Fitting a helical minibinder to a SWIM-type domain

A phenylalanine on a beta strand, flanked in sequence by glutamates, offers an aromatic foothold on our target, a SWIM-type domain-containing protein from a Candidatus Aenigmatarchaeota archaeon.

Target sequence: MVSKKVKEKGLEIFKEGKVKKEFETSRRIHFSVVGETETHFVIYDKQTKKFDCDCTYMTLHRKICSHALAAKYFLEKSKEKPL

The starting 94-residue minibinder: KKEKKVLKKAKKIVKKIIKKMFGDKDISEEKLDKFVNVLIKKFKKAAKAKDKTKGKLVVRFIKILLEDIFPDASDKQISSLVRILRFLIKRLLR

Folding the sequences together gives this model.
């Protein structure tokens, strides 16, 4: 379950244009996400449908972080605007 | 500045190493450039990490990217490439 604060922060990061799709392979999409103190790397695995981030939040809490959530919103909005 | 100049030099060297790893395989200059830029960003972050755990997380992401790009490479080849590039970039950023 994702907290309201994390959801709101993730959406804010996305709306501020802080998510960039860096590189895509057949299996994964690699993002960079500008955070408050540093830029974080986020990976989306197309096979498992799961996001991972290089921050410690996801390791410590076993919950999606705001950076990964921002990348998720970025990916979802890209699918909503096809041709 | 001096750091931007160093990063340009690092990009050129890494690009040569990565292109050699592709061998005779055809890769567009655009794709190669994007891949090298992403690698440089990740290695730069790993080199600047002061927390051992944080550095290891970034290195894990580097290994994942390299394995995706070079699926036929052995674990030993990937580990060696990471070590060489990590050392090179760390020395250039000093």
């Amino acid at each position: 379950m994702v907290s309201k604060k994390v959801k709101e922060k993730g959406l804010e990061i996305f709306k501020e244009g802080k998510v960039k799709k860096e590189f895509e392979t057949s299996r994964r999409i690699h993002f960079s996400v500008v955070g408050e103190t540093e830029t974080h790397f986020v990976i989306y695995d197309k096979q498992t449908k799961k996001f991972d981030c290089d921050c410690t939040y996801m390791t410590l809490h076993r919950k999606i972080c705001s950076h990964a959530l921002a990348a998720k919103y970025f990916l979802e909005k890209s699918k909503e605007k096809p041709l | 500045k001096k750091e931007k100049k160093v990063l340009k030099k690092a990009k050129k060297i890494v690009k040569k190493i990565i292109k050699k790893m592709f061998g005779d395989k055809d890769i567009s200059e655009e794709k190669l450039d994007k891949f090298v830029n992403v690698l440089i960003k990740k290695f730069k972050k790993a080199a600047k990490a002061k927390d051992k755990t944080k550095g290891k997380l970034v290195v894990r992401f580097i290994k994942i990217l390299l394995e995706d790009i070079f699926p036929d490479a052995s674990d030993k080849q990937i580990s060696s490439l990471v070590r060489i590039l990590r050392f090179l970039i760390k020395r250039l950023l000093r």

That foothold is the target's Phe23, part of a surface of strands and loops that meets the binder's second and third helices. All structures and binding changes here are computed, not measured. Each variant alters the working design, meaning the best binder so far, and its substitutions carry forward only if predicted binding improves.

Problem: Does Lys45Glu + Leu57Asp + Phe61Leu + Asp68Glu improve binding? The binder's Lys45, Leu57 and Phe61 all touch target Asp54, while its Asp68 pairs with target Arg28.

Solution: No, a large regression is predicted, with no reliable bound arrangement. The new acids may repel target Asp54, though no substitution is tested alone.

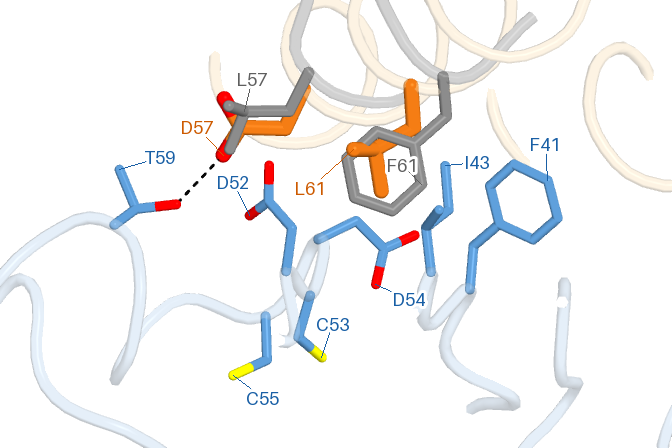
Phe61Leu and Leu57Asp near target Phe41, Ile43 and Asp54, with old side chains gray, new ones orange and target residues blue. The close-ups each come from a single predicted structure, whose polar contacts are dashed; the description keeps to bonds found in a majority of the models.

Problem: Is binding gained or reduced with Lys41Trp + Lys45Tyr + Phe61Asn + Asp68Asn? The lysines form salt bridges to target Glu22 and Asp54, the phenylalanine covers target Phe41 and Ile43, and the aspartate meets target Arg28.

Solution: Predicted binding is greatly reduced, and the binder's placement becomes uncertain. Removing several charged partners together is a plausible cause.

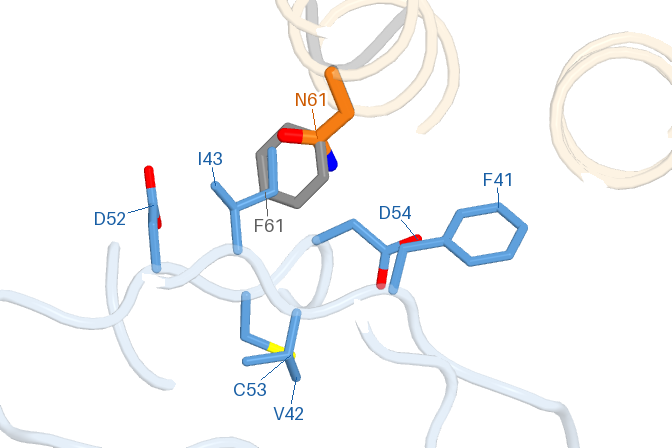
Phe61Asn, overlaid on the earlier pose, near target Phe41, Ile43 and Asp52.

Problem: Suppose Lys41Phe + Lys45Asn + Phe61Tyr + Leu65Pro were introduced. The first three positions touch target Phe41, and the leucine rests against target Phe23 and His30. What would happen to binding?

Solution: It would probably weaken severely. No convincing complex emerges, perhaps because proline disrupts the third helix while the lysines' salt bridges also disappear.

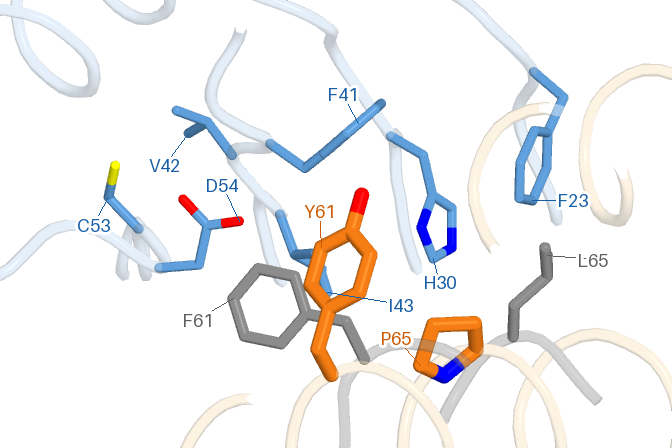
Phe61Tyr and Leu65Pro with target Phe23, His30, Phe41 and Ile43.

Problem: Arg60, on the binder's third helix, forms a salt bridge with target Asp52. In which direction does Arg60Lys shift affinity?

Solution: Neither; predicted affinity is about unchanged. Lysine keeps the bridge, suggesting that either positive side chain serves.

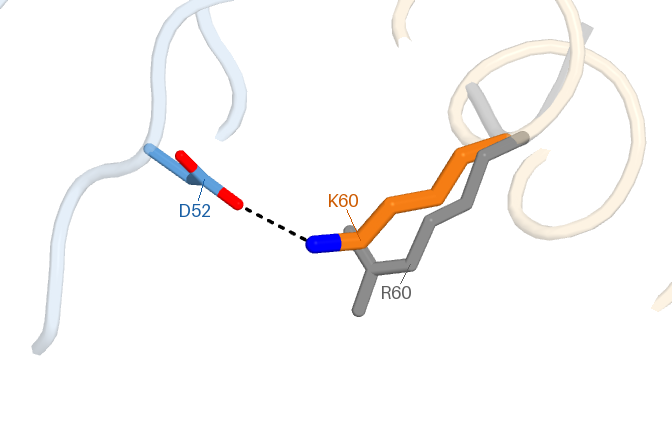
Arg60Lys beside target Asp52.

Problem: The binder's Phe61 spans target Phe41 through Ile43 and Asp52 through Asp54. Does Phe61His improve binding?

Solution: No; predicted binding is neither better nor worse. Histidine retains most of the packing and hydrogen-bonds to target Asp52, while binder Lys45 gains contacts with target Glu38 and His40. A polar ring apparently suits this partly acidic patch too.

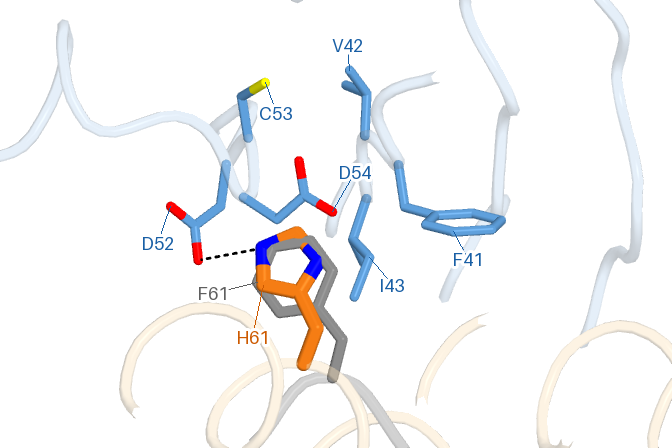
Phe61His against target Phe41, Ile43, Asp52 and Asp54.

Problem: Is binding gained or reduced with Lys41Ile + Lys42Ile + Lys45Thr + Leu65Trp? These second-helix lysines lie against target Phe41, with salt bridges from the outer ones to target Glu22 and Asp54. The leucine touches target Phe23 and His30.

Solution: Reduced, in the prediction. The isoleucines still meet target Phe41 and tryptophan hydrogen-bonds to target His30, but threonine hardly reaches the surface. Losing those salt bridges and much of the packing around target Phe23 probably outweighs the gains.

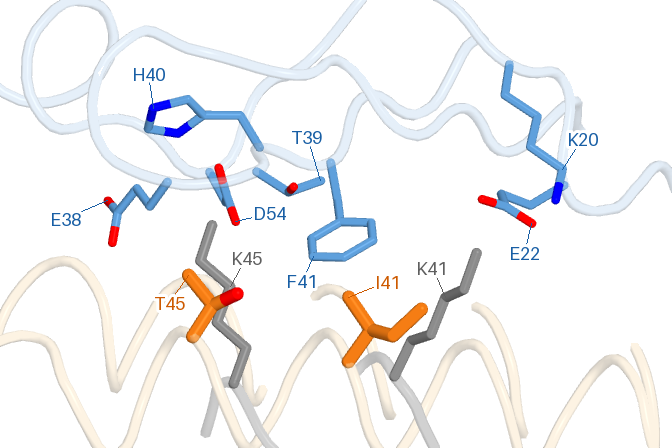
Lys45Thr and Lys41Ile near target Glu22, Thr39, Phe41 and Asp54.

Problem: Suppose Phe35His + Phe61Arg + Leu65Ala + Asp68Ala were introduced. Binder Phe35 and Leu65 touch target Phe23, binder Phe61 covers target Ile43, and the aspartate pairs with target Arg28. How would binding respond?

Solution: It would probably weaken drastically, and no dependable docking is found. The alanines may strip away too much packing and charge pairing, although their effects cannot be separated from the rest.

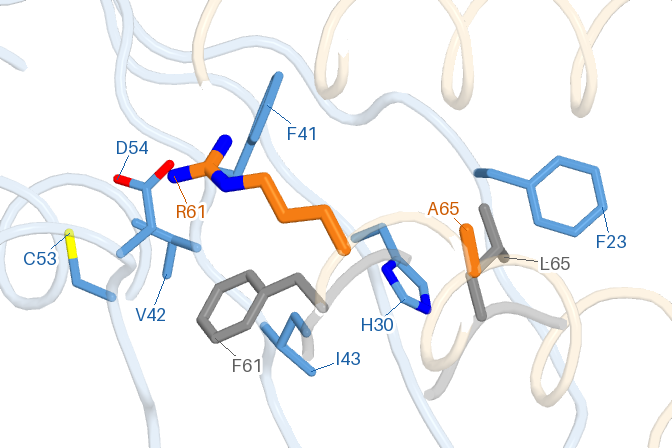
Phe61Arg and Leu65Ala, overlaid on the earlier pose, near target Phe23, His30 and Phe41.

Problem: Asp68, on the binder's third helix, hydrogen-bonds to target Thr25 and forms a salt bridge with target Arg28. Which way does Asp68Val shift affinity?

Solution: Downward; predicted affinity drops steeply, leaving no trustworthy complex. Valine can make neither interaction, which likely explains the loss. Replacing this aspartate may also have hurt the earlier combinations.

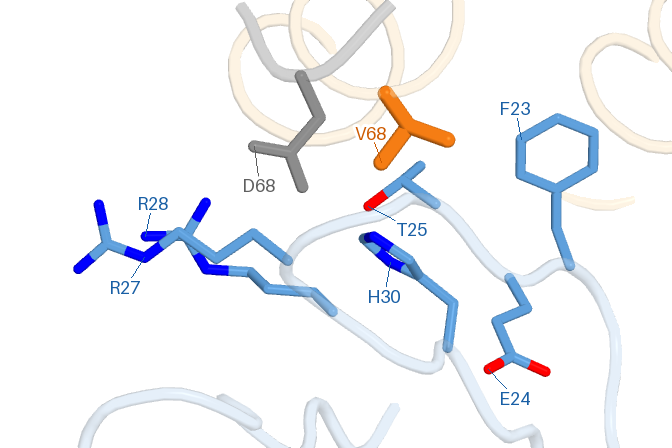
Asp68Val, overlaid on the earlier pose, by target Thr25 and Arg28.

Problem: Does Asp68Trp, replacing the same partner of target Thr25 and Arg28, improve binding?

Solution: No, a large regression is predicted, again without a settled placement. Tryptophan can stack against arginine, but that seems no substitute for a compact negative charge here.

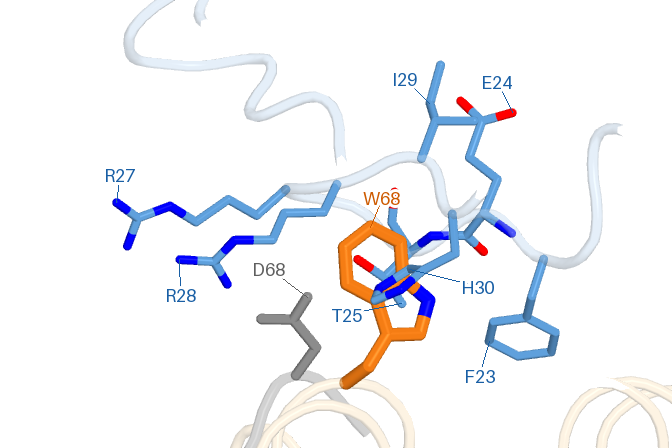
Asp68Trp, overlaid on the earlier pose, by target Thr25, Arg27 and Arg28.

Problem: Is binding gained or reduced with Phe61Pro + Ile64Lys + Leu65Gln + Asp68Glu? The original residues line the third helix, collectively touching target Phe41, Ile43, Phe23 and Arg28.

Solution: Predicted binding is sharply reduced, and the bound geometry is unresolved. Proline may distort the helix, lysine may repel target Arg28, and glutamate may reach too far despite preserving the charge.

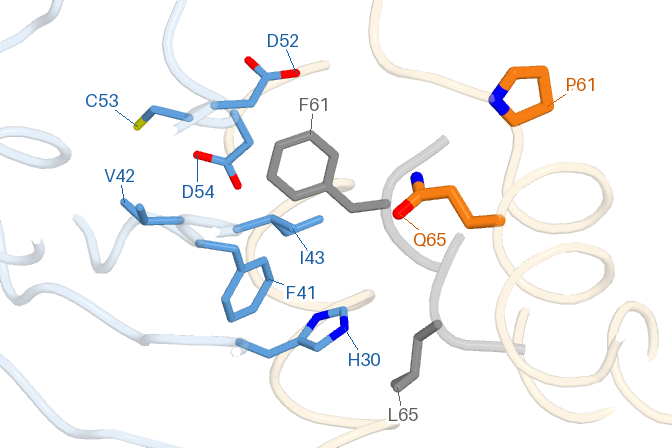
Phe61Pro and Leu65Gln, overlaid on the earlier pose, near target His30, Phe41 and Ile43.

Problem: Suppose Val38Leu + Lys41His + Lys42Arg + Leu57Gln were introduced. The first two positions contact target Glu22, the third target Phe41, and the last target Asp54. What would happen to binding?

Solution: Little change is predicted. Leucine, arginine and glutamine keep those contacts, while histidine gives up the salt bridge. Binder Asp68 loses its hydrogen bond to target Thr25, and packing on target Phe23 thins. A new bridge from binder Lys45 to target Glu38 may compensate.

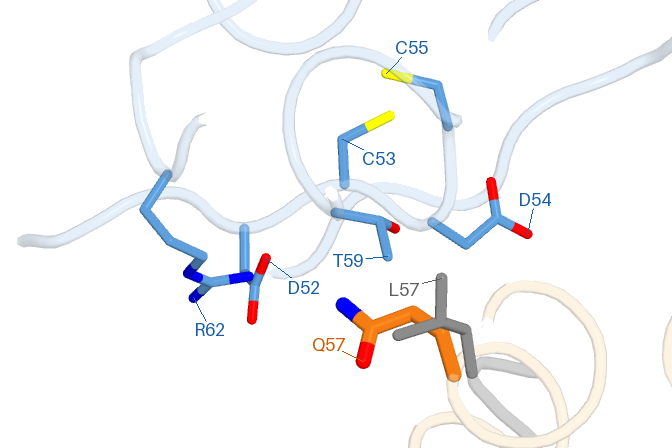
Leu57Gln near target Asp52, Cys53 and Asp54.

Problem: In which direction does Lys34Asp + Leu57Tyr + Phe61Asn + Ile64Met shift affinity? In order, the old side chains touch the target's Phe23, its Asp54, the patch around its Phe41, and its Arg28 and Ile43.

Solution: Neither; modelled affinity stays about level. Asparagine touches only target Ile43, but tyrosine lies along target Asp52 through Asp54 and hydrogen-bonds to the backbone of target Cys53. The new ring may cover ground that the old one vacates.

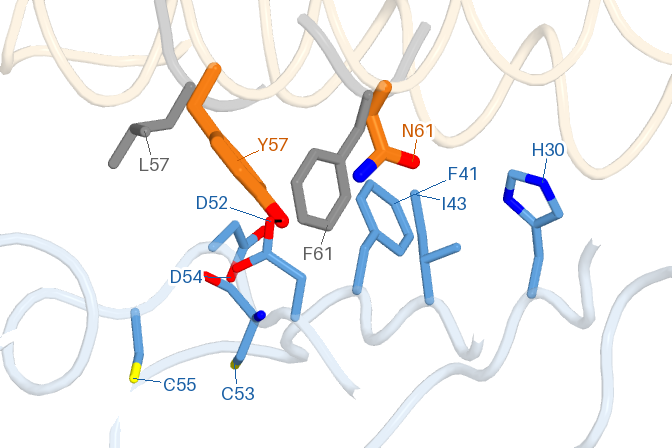
Phe61Asn and Leu57Tyr with target Ile43, Asp52, Cys53 and Asp54.

Problem: Lys42, on the binder's second helix, leans against target Phe41. Does Lys42Tyr improve binding?

Solution: Yes, an improvement is predicted, and this becomes the working design. Tyrosine keeps that contact while packing against target His30 and hydrogen-bonding to it. A rigid ring tipped with a hydroxyl seems well suited to linking these aromatic residues. Binder Lys31 also reaches target Phe23.

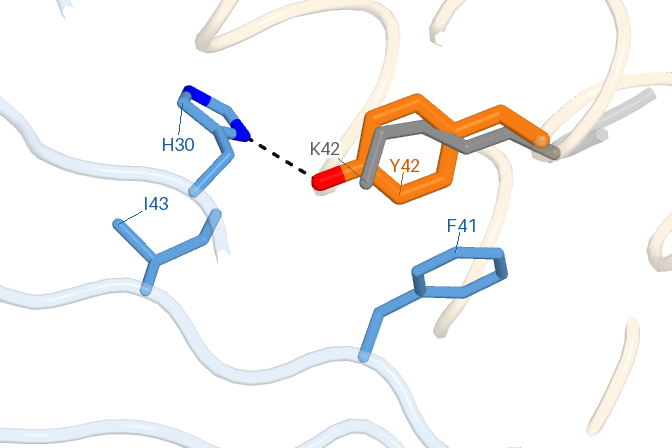
Lys42Tyr with target His30, Phe41 and Ile43.

Problem: The binder's Lys54, on the third helix, forms a salt bridge with target Glu38. Is binding gained or reduced with Lys54Glu?

Solution: Neither; predicted binding is about the same. Like charges now sit close together, while binder Lys45 gains a hydrogen bond to target His40. The original bridge to this target loop probably contributes little.

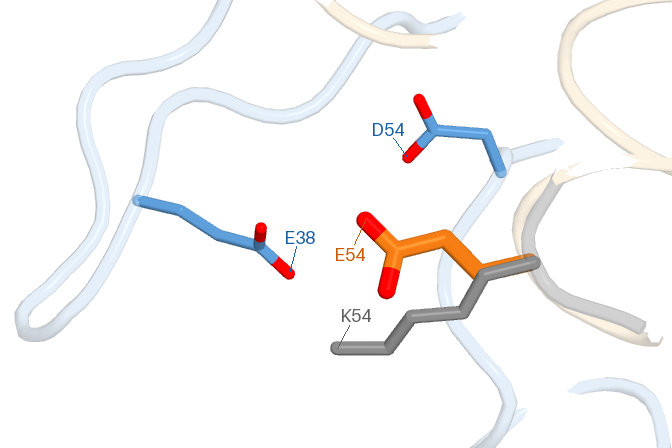
Lys54Glu near target Glu38 and Asp54.

Problem: Suppose Val38Tyr were introduced in the second helix, where valine nestles against target Glu22 and Phe23. What would happen to binding?

Solution: It would probably weaken greatly. Tyrosine additionally reaches target His30 and Phe41, but binder Tyr42 loses its packing against target His30, and binder Leu65 leaves target Phe23. The large ring appears to crowd out its neighbours.

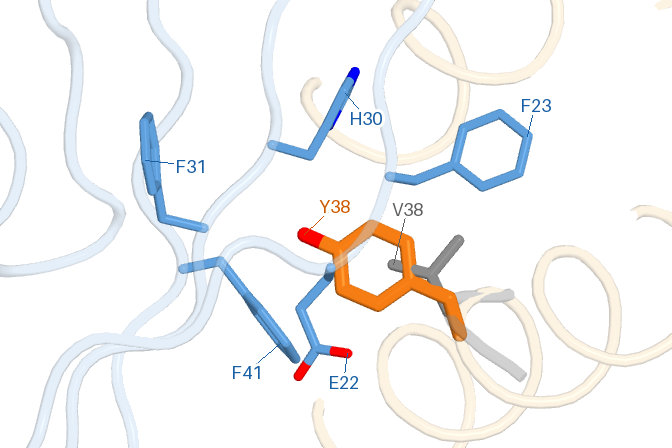
Val38Tyr among target Glu22, Phe23, His30 and Phe41.

Problem: Which way does Phe22Met + Val58Tyr + Ile69Val + Ile84Arg shift affinity? Binder Val58 touches target Asp54, and binder Ile69 touches target Phe23 and Thr25. The other positions, in the first and fourth helices, make no lasting target contact.

Solution: Upward; predicted affinity rises, and all four substitutions join the working design. Tyrosine hydrogen-bonds to target Asp54 and valine retains contact with target Phe23, while methionine and arginine stay off the interface. Binder Lys54 trades its salt bridge for a hydrogen bond to the backbone of target Asp54, which loses its bridge to binder Lys45. The new hydrogen bonds may help, but no substitution can be credited alone.

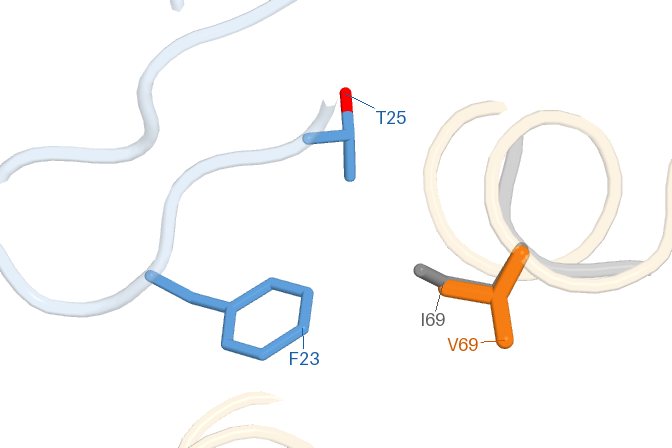
Ile69Val beside target Phe23 and Thr25.

Problem: Does Lys31Phe + Lys34Ile + Tyr58Lys + Val69Ile improve binding? The tyrosine hydrogen-bonds to target Asp54, and the other residues touch target Phe23.

Solution: No, a regression is predicted. The contacts with target Phe23 persist, and the new lysine engages target Asp54, Phe41 and the backbone of Thr39. However, binder Tyr42 lets go of target His30, which may cost more than the new salt bridge returns.

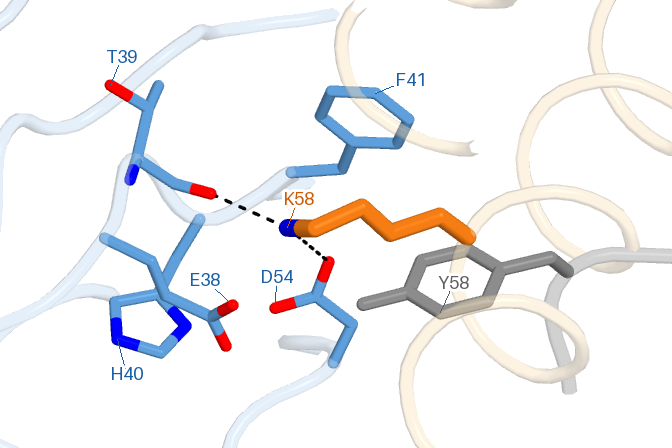
Tyr58Lys near target Thr39, Phe41 and Asp54.

Problem: Asp26 sits in a binder loop without persistent target contact. Is binding gained or reduced with Asp26Lys?

Solution: Neither; computed binding hardly changes. Lysine finds no partner either, so the charge reversal is probably too remote to matter.

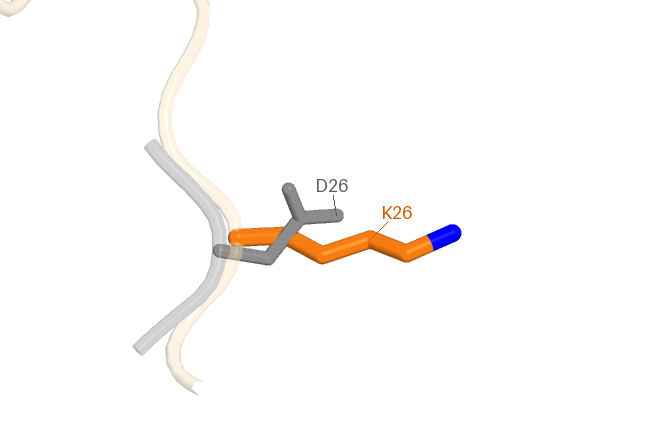
Asp26Lys, with no target residue near enough to show.

Problem: Suppose Lys31Tyr were introduced in the second helix, where lysine touches target Phe23. What would happen to binding?

Solution: Little change is expected, so the working design stands. Tyrosine touches the same residue, and its ring apparently offers no advantage over lysine's hydrocarbon stem.

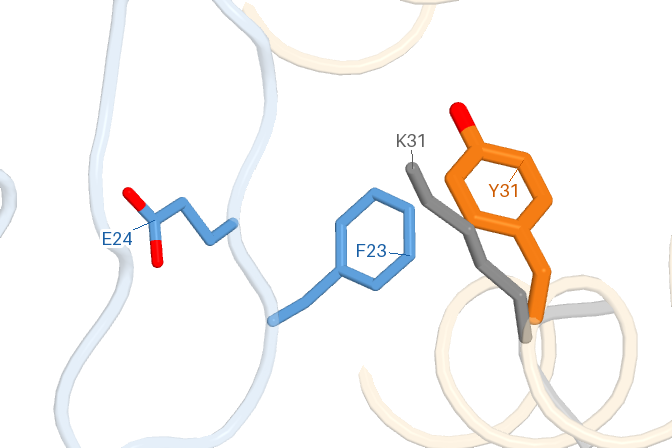
Lys31Tyr beside target Phe23 and Glu24.

The best design overall carries Phe22Met + Lys42Tyr + Val58Tyr + Ile69Val + Ile84Arg. It is predicted to bind far better than the starting design, through a confidently modelled interface.

Final sequence: KKEKKVLKKAKKIVKKIIKKMMGDKDISEEKLDKFVNVLIKYFKKAAKAKDKTKGKLYVRFIKILLEDVFPDASDKQISSLVRRLRFLIKRLLR

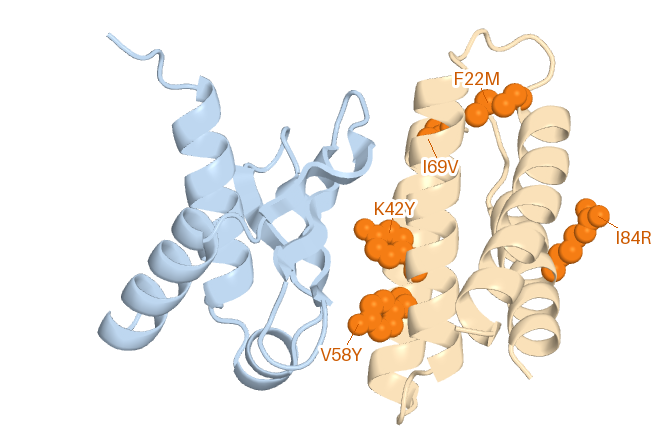
The whole final complex, with the target pale blue, the binder pale orange and side chains that differ from the start as orange spheres.

The predictions favor an aspartate at binder position 68, facing target Arg28 and Thr25; every variant that replaces it fares far worse. They also favor tyrosine at position 42, linking target His30 and Phe41, which is the only gain traced to a single substitution. Tyrosine at position 58, hydrogen-bonded to target Asp54, is favored as part of a group.

Around these, binder Phe35, Val38, Leu65 and Val69 give target Phe23 a hydrophobic surround, while binder Lys41, Lys45 and Arg60 meet target acids. Position 61 covers the patch around target Ile43 with phenylalanine or histidine, and tolerates asparagine in a combination that puts tyrosine at 57. Positions 26, 31 and 54 appear more forgiving.

The predictions argue against a bulky ring at binder position 38, against stripping several interface lysines together, and, less directly, against proline in the third helix. Added contacts are best avoided when they pull the binder's Tyr42 away from the target's His30.